Scientist: The target is the bacterial molybdopterin synthase sulfur carrier subunit: MVITVLFFASLADAVGTRELSLAHMPGDTVASVRDRLIAAHPQVSEFTETLLYAVDEEYADEDAPVPAGATLALIPPVSGG

The starting nanobody is: QLQLVETGGGLVKPGGSLRLSCVVSGFTISNSFMAWVRQAPGKELEWVSSIIARKGIIYYEDSVKGRFTISTDNAKNTLYLQMSSLKPEDTAVYYCARSYGGRDPEDYKHWGQGTQVTVSS

The predicted pose of the binder on its target:
Amino acid sequence: MVITVLFFASLADAVGTRELSLAHMPGDTVASVRDRLIAAHPQVSEFTETLLYAVDEEYADEDAPVPAGATLALIPPVSGG
Amino acid sequence: QLQLVETGGGLVKPGGSLRLSCVVSGFTISNSFMAWVRQAPGKELEWVSSIIARKGIIYYEDSVKGRFTISTDNAKNTLYLQMSSLKPEDTAVYYCARSYGGRDPEDYKHWGQGTQVTVSS
């Protein structure tokens, strides 16, 4: 079972891809998936204080569950112009 | 299924105002990243504005800042774009979309059918 991770804007540039897959673990939250992601792609850590998240296209806080097969989007802030 | 329906477009003279509405079903807009996007004749899609109502986060493209206001009525699950001081350059088909907060409309998955706004003397 996998989670699809989407990257946007400057984060996608930093990671070098717009999308990747991670193994899903029982009890995953946004934070637990993000932490595993950082272990594989350390450049994500520079964004963590400002990132917004979506699970299956809905806004999610760090403690929100991430079910198997879900899509997790990591969204850096959009500039106003 | 998911549905987004834009209304409120029309013909207006320069300096005029219009209010666009987007009625959404199938998901809750207050928990979503919502956007307005426009396409002028012969042009590429242009991001206009985004909102995350639950967080009070709003963004505007520079050319509309101060003239357009994005908002929601969460009880009606409806997204709005209040447009003022309209210019001929604002002529376009306007779409509401469910976004991921980015400015690249190619990444958006759910779109309305659009409403035409024409600004002409």

All structures and effects of edits here are computed predictions, not measurements.

Numbering sequentially along each chain, is the binder's Tyr100→Asp mutant predicted to bind less or more avidly than the start?

Colleague: More avidly. The starting nanobody has no reliable placement on the target, whereas this mutant settles with Asp100, in its CDR3 loop, against target Phe8. A smaller side chain may fit better beside that ring, though there are no earlier contacts to compare. This becomes the best design so far.

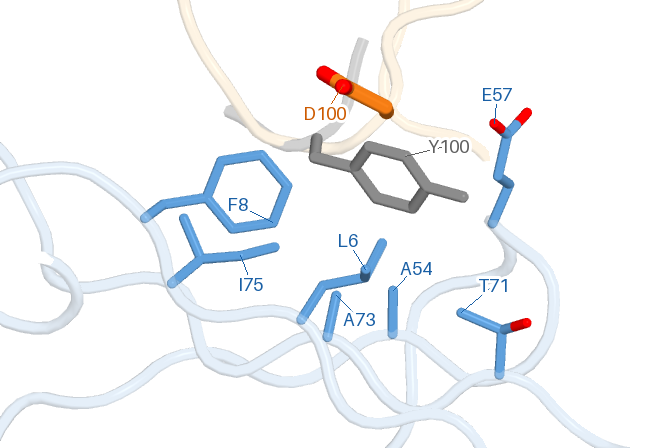
Tyr100→Asp near target Leu6, Phe8 and Ile75, with the old side chain gray, the new one orange and target residues blue. Only one of the repeated predictions is pictured each time, with dashes for its possible hydrogen bonds; the text counts only contacts that most of the models share.

Scientist: Is adding Ile52→Leu/Lys55→Trp/Ser99→Arg harmful or helpful?

Colleague: Very harmful, the prediction suggests. Binder Ile52 and Lys55, in CDR2, both rest against target Tyr59, while Ser99 in CDR3 grazes target Glu57. The mutant has no dependable binding position. Tryptophan and arginine add bulk that may crowd the interface, but no single edit can be blamed, and all are dropped.

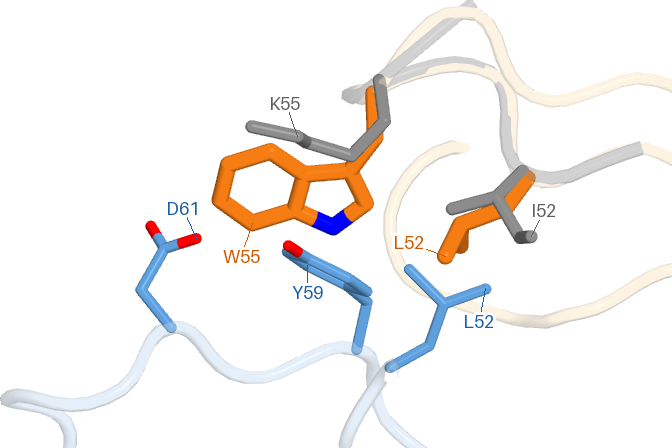
Lys55→Trp and Ile52→Leu, laid onto the earlier pose, with target Leu52, Tyr59 and Asp61.

Scientist: With Arg54→Met/Tyr59→Phe, is modelled binding tightened or loosened?

Colleague: Greatly loosened, by the look of it. In CDR2, Arg54 lies against target Tyr59 and forms a salt bridge with target Asp61, and the binder's own Tyr59 touches target Val78. The edits remove a charge and a hydroxyl, and the mutant cannot be placed with confidence. Either loss could matter, and neither edit stays.

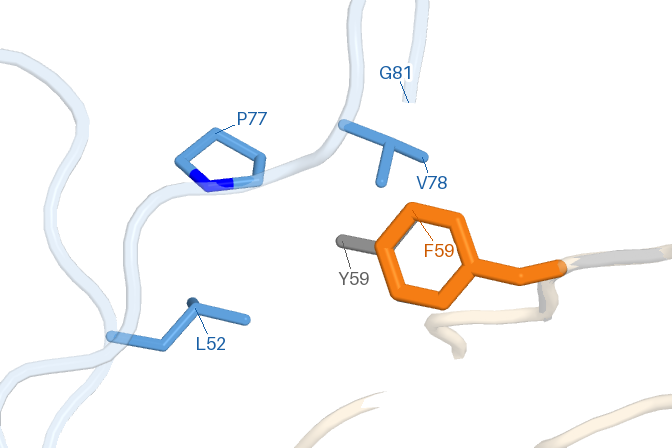
Binder Tyr59→Phe, laid onto the earlier pose, with target Pro77, Val78 and Gly81.

Scientist: Should we expect Arg54→Lys/Ser99→Thr to bind less or more avidly than the best design so far?

Colleague: More avidly, so both edits are carried forward. Lys54 still meets target Tyr59 but lacks the salt bridge to Asp61, which therefore seems dispensable. Thr99 only brushes target Glu57, as serine does. These contacts don't explain the gain.

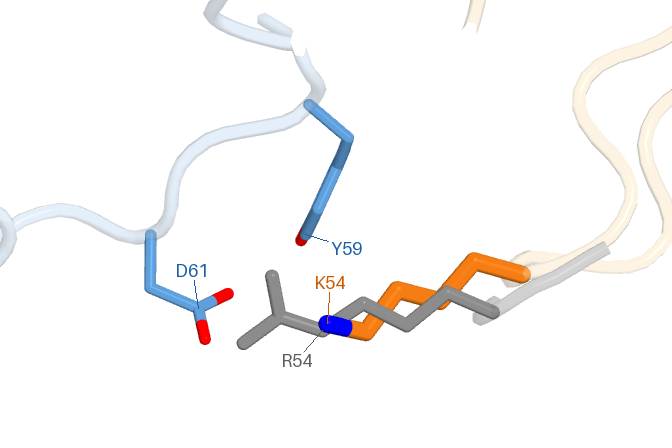
Arg54→Lys beside target Tyr59 and Asp61.

Scientist: Does Lys55→Arg harm or help predicted binding?

Colleague: Neither, apparently. The longer arginine keeps lysine's contact with target Tyr59 and also reaches Leu52, on a target strand. Meanwhile binder Arg98 stops packing against target Glu57, so the gain and loss may cancel. The best design so far keeps Lys55.

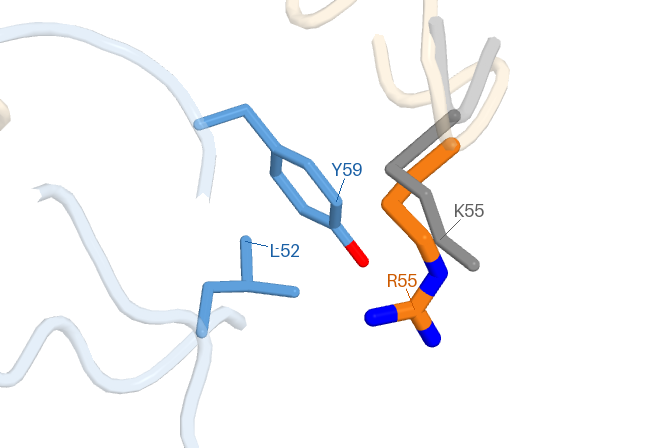
Lys55→Arg beside target Leu52 and Tyr59.

Scientist: Does Ile57→Val/Gly101→Ile tighten or loosen binding?

Colleague: It loosens it sharply in the prediction, and is discarded. Ile57 in CDR2 leans on target Leu52, and Gly101 in CDR3 just reaches target Phe8 and Ile75. After the edits, no convincing complex forms. Valine shortens a hydrophobic side chain, while isoleucine puts a branched one where there may be little room; either could be responsible.

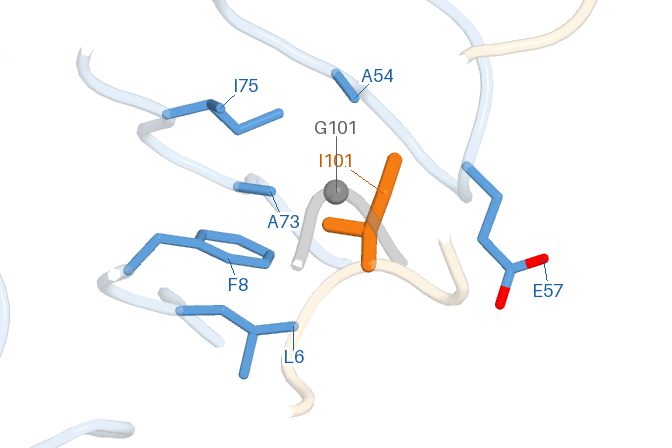
Gly101→Ile among target Leu6, Phe8, Ala54 and Ile75.

Scientist: Would the Thr99→Asp mutant bind less or more avidly?

Colleague: Far less avidly, as modelled, so threonine stays. Thr99 sits at the edge of target Glu57, and with aspartate the binder has no settled position. That target loop runs Asp56, Glu57, Glu58, so repulsion of another negative charge is a plausible contributor.

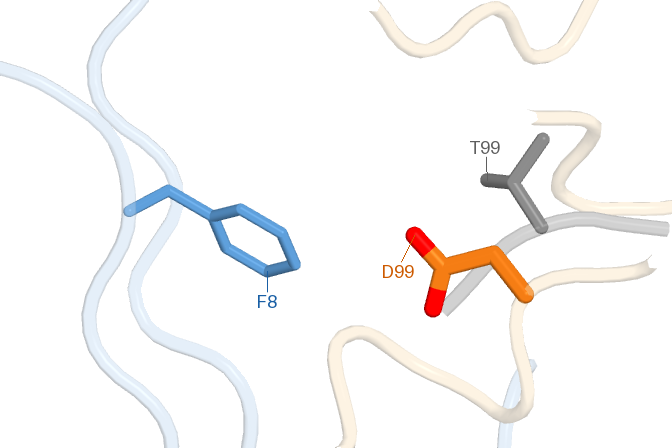
Thr99→Asp with target Phe8.

Scientist: Is Lys54→Val/Arg98→Gly harmful or helpful?

Colleague: Apparently very harmful to predicted binding, and it is not kept. Lys54 contacts target Tyr59, and Arg98 in CDR3 both lies along target Glu57 and makes a salt bridge with it. The mutant lacks a trustworthy pose. Glycine cannot supply that charge pairing, a likely cost, although the valine may contribute too.

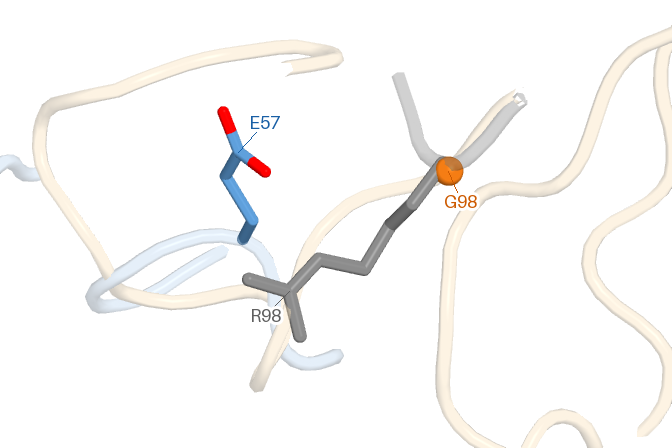
Arg98→Gly, laid onto the earlier pose, with target Glu57.

Scientist: With Phe33→Leu, is computed binding tightened or loosened?

Colleague: Much loosened, it seems. Phe33, in CDR1, nestles against target Ala54, Tyr59 and Ile75, a largely hydrophobic patch formed by strands and a loop. With leucine there is no reliable placement. Leucine is also nonpolar, so hydrophobicity alone appears insufficient, and Phe33 remains.

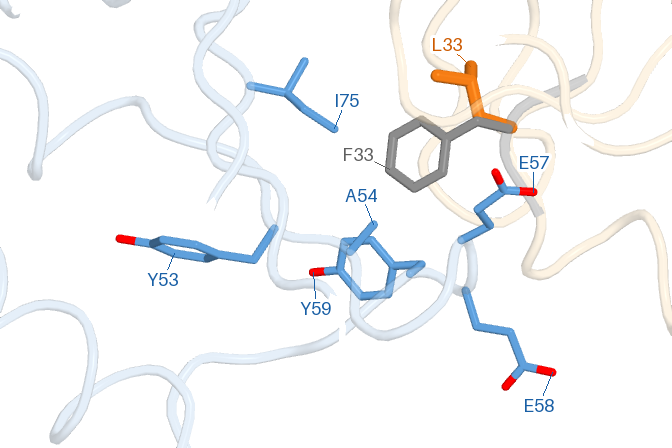
Phe33→Leu, laid onto the earlier pose, with target Ala54, Tyr59 and Ile75.

Scientist: And is Phe33→His expected to bind less or more avidly than the best design so far?

Colleague: Far less avidly. Histidine offers the same patch a flat ring, but a smaller, more polar one, and again the binder's placement is uncertain. Together with leucine, this suggests that the site favors a side chain that is large, flat and nonpolar. Phenylalanine is retained.

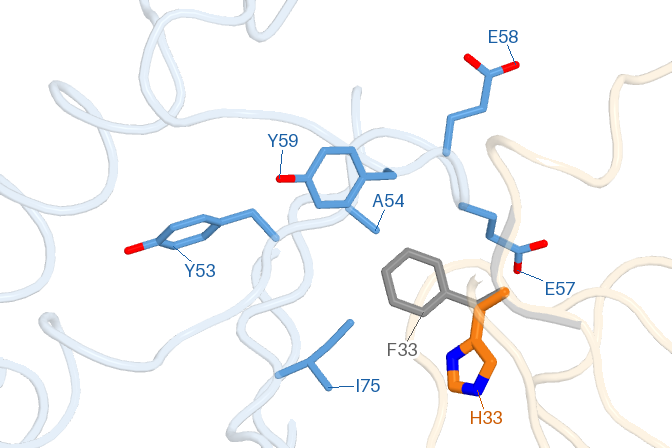
Phe33→His, laid onto the earlier pose, with target Ala54, Tyr59 and Ile75.

Scientist: Is Gly101→Ala/Gly102→Phe predicted to be harmful or helpful?

Colleague: Harmful, apparently. Both glycines skim target Phe8, and Gly101 also skims Ile75. In the mutant, Ala101 presses on target Phe8, and Phe102 on target Ile75 and Pro77. Binder Phe33 gains target Leu52, binder Ile52 gains target Tyr59, and Arg98 hydrogen-bonds to the backbone of target Glu57. However, Lys54 leaves target Tyr59 and Ile57 leaves target Leu52. The new packing may come at the expense of CDR2's fit, and the glycines stay.

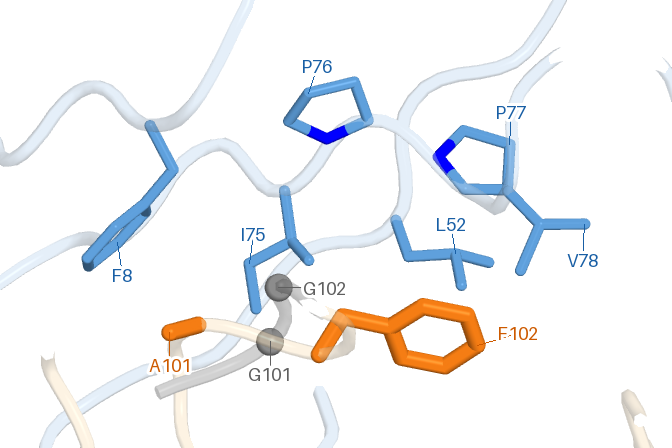
Gly101→Ala/Gly102→Phe, with the old binder laid onto the new pose, near target Phe8, Ile75 and Pro77.

Scientist: With Thr99→Tyr/Gly101→Met, is binding tightened or loosened?

Colleague: Loosened a great deal, by the prediction. Thr99 has only glancing contact with target Glu57, as Gly101 has with target Phe8 and Ile75. With larger residues, no clear binding arrangement emerges, so light contact need not mean spare room. Both edits are set aside.

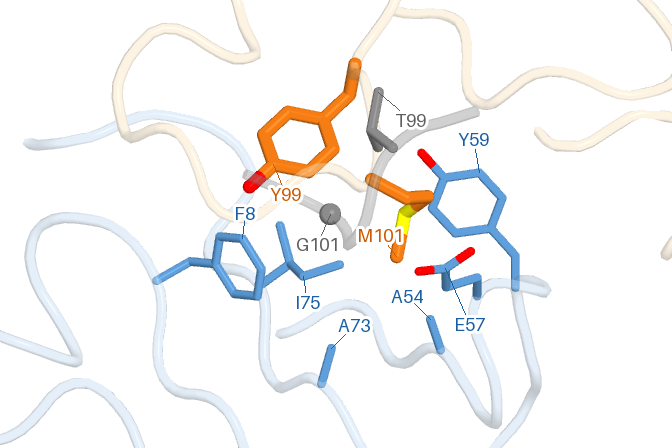
Thr99→Tyr/Gly101→Met near target Phe8, Glu57 and Ile75.

Scientist: Does the Ile57→Tyr mutant bind less or more avidly?

Colleague: More avidly, as computed, and it becomes the best design so far. Tyr57 keeps isoleucine's contact with target Leu52 and extends to target Pro77, while binder Ile52 also comes against target Leu52. Aromatic rings often sit well against proline, so spanning these residues probably accounts for the gain.

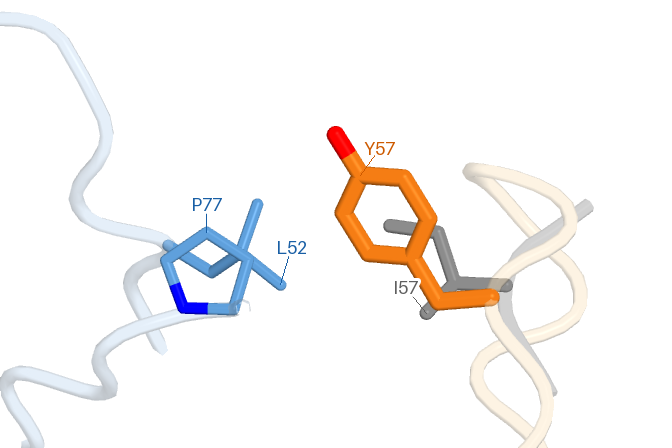
Ile57→Tyr beside target Leu52 and Pro77.

Scientist: Is Lys54→Phe/Gly101→Ala/Gly102→Phe harmful or helpful?

Colleague: Very harmful to modelled binding, it appears, and it is dropped. Lys54 rests on target Tyr59 and the glycines lightly touch target Phe8, whereas the mutant finds no secure position. The glycine edits are already unfavorable as a pair, but the surrounding design now differs, so Phe54's share is unclear.

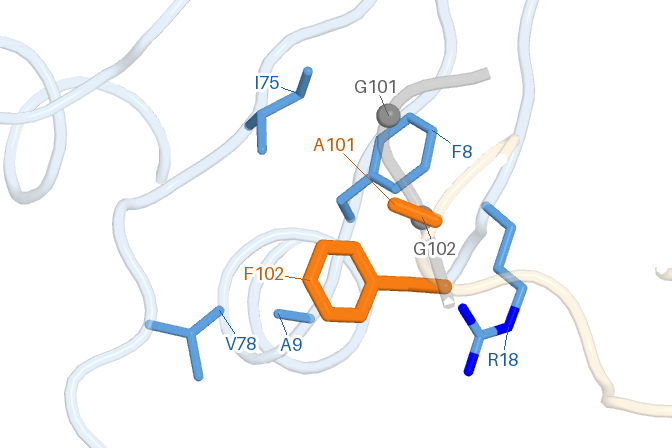
Gly101→Ala and Gly102→Phe near target Phe8, Ile75 and Val78.

Scientist: With Ile52→Leu/Tyr59→Arg/Gly101→Phe, is predicted binding tightened or loosened?

Colleague: Greatly loosened, by the look of it. Beforehand, binder Ile52 touches target Leu52, binder Tyr59 rests on target Pro77 and hydrogen-bonds to its backbone, and Gly101 grazes target Phe8 and Ile75. Afterwards there is no credible pose. Losing the tyrosine or crowding position 101 could explain it, but the effects cannot be separated. No edit is kept.

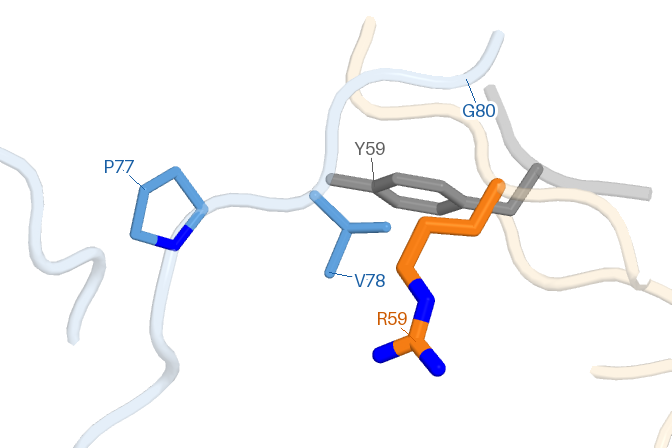
Binder Tyr59→Arg beside target Pro77, Val78 and Gly80.

Scientist: Is Ala53→Pro/Lys55→Arg/Asp100→Asn expected to bind less or more avidly?

Colleague: More avidly, and all three edits are carried forward. Neither residue at binder position 53 touches the target steadily. Arg55 meets target Leu52 and Tyr59, as Lys55 by now does, and Asn100 replaces aspartate against target Phe8. Binder Ile52 loses target Leu52. The contacts don't explain the improvement; proline might stiffen CDR2, or a neutral amide might suit Phe8 better.

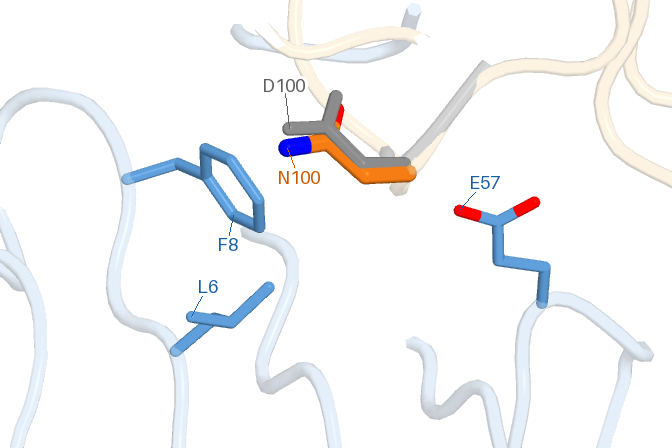
Asp100→Asn with target Leu6, Phe8 and Glu57.

Scientist: Is Thr99→Arg harmful or helpful?

Colleague: Very harmful in the prediction, so threonine stays. Thr99 now touches the target's terminal Gly81 and hydrogen-bonds to its backbone. Arginine keeps those contacts and adds a bond to the backbone of target Gly80, and binder Tyr59 gains target Gly81. But binder Arg103 loses its own bond to Gly80, so the long side chain may displace a better-placed partner.

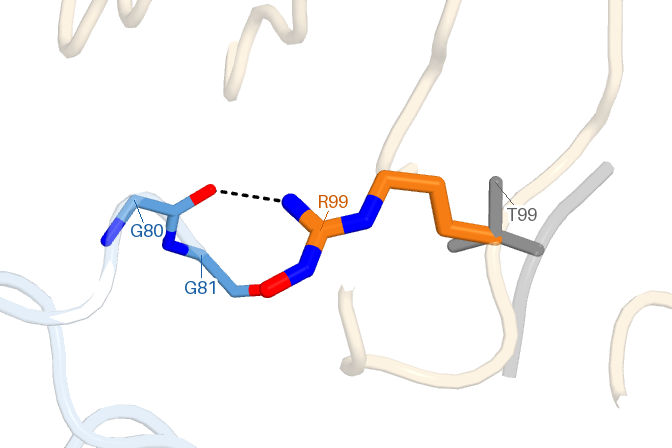
Thr99→Arg beside target Gly80 and Gly81.

Scientist: Which design is best overall?

Colleague: The one carrying Ala53→Pro/Arg54→Lys/Lys55→Arg/Ile57→Tyr/Ser99→Thr/Tyr100→Asn, which has a confidently modelled interface and is predicted to bind far better than the start: QLQLVETGGGLVKPGGSLRLSCVVSGFTISNSFMAWVRQAPGKELEWVSSIIPKRGYIYYEDSVKGRFTISTDNAKNTLYLQMSSLKPEDTAVYYCARTNGGRDPEDYKHWGQGTQVTVSS

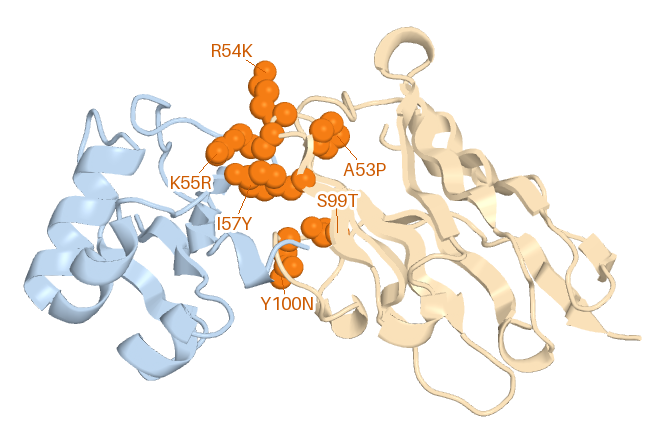
The final complex, with the target pale blue, the binder pale orange and side chains that differ from the start as orange spheres.

Scientist: What does this target want from a binder?

Colleague: The predictions favor aromatic rings on its hydrophobic surface: binder Phe33 on target Ala54, Tyr59 and Ile75, and binder Tyr57 and Tyr59 around target Pro77. They favor long, basic side chains at binder positions 54 and 55 against target Tyr59, and Arg98 paired with target Glu57. In CDR3, compact Asn100 sits on target Phe8, while Thr99, Gly101 and Arg103 hydrogen-bond to the backbone of the target's tail.

They disfavor leucine or histidine at binder position 33, and aspartate or arginine at 99. Every mutant replacing Gly101 also fares worse, though always alongside other edits, so keeping glycine there looks safer.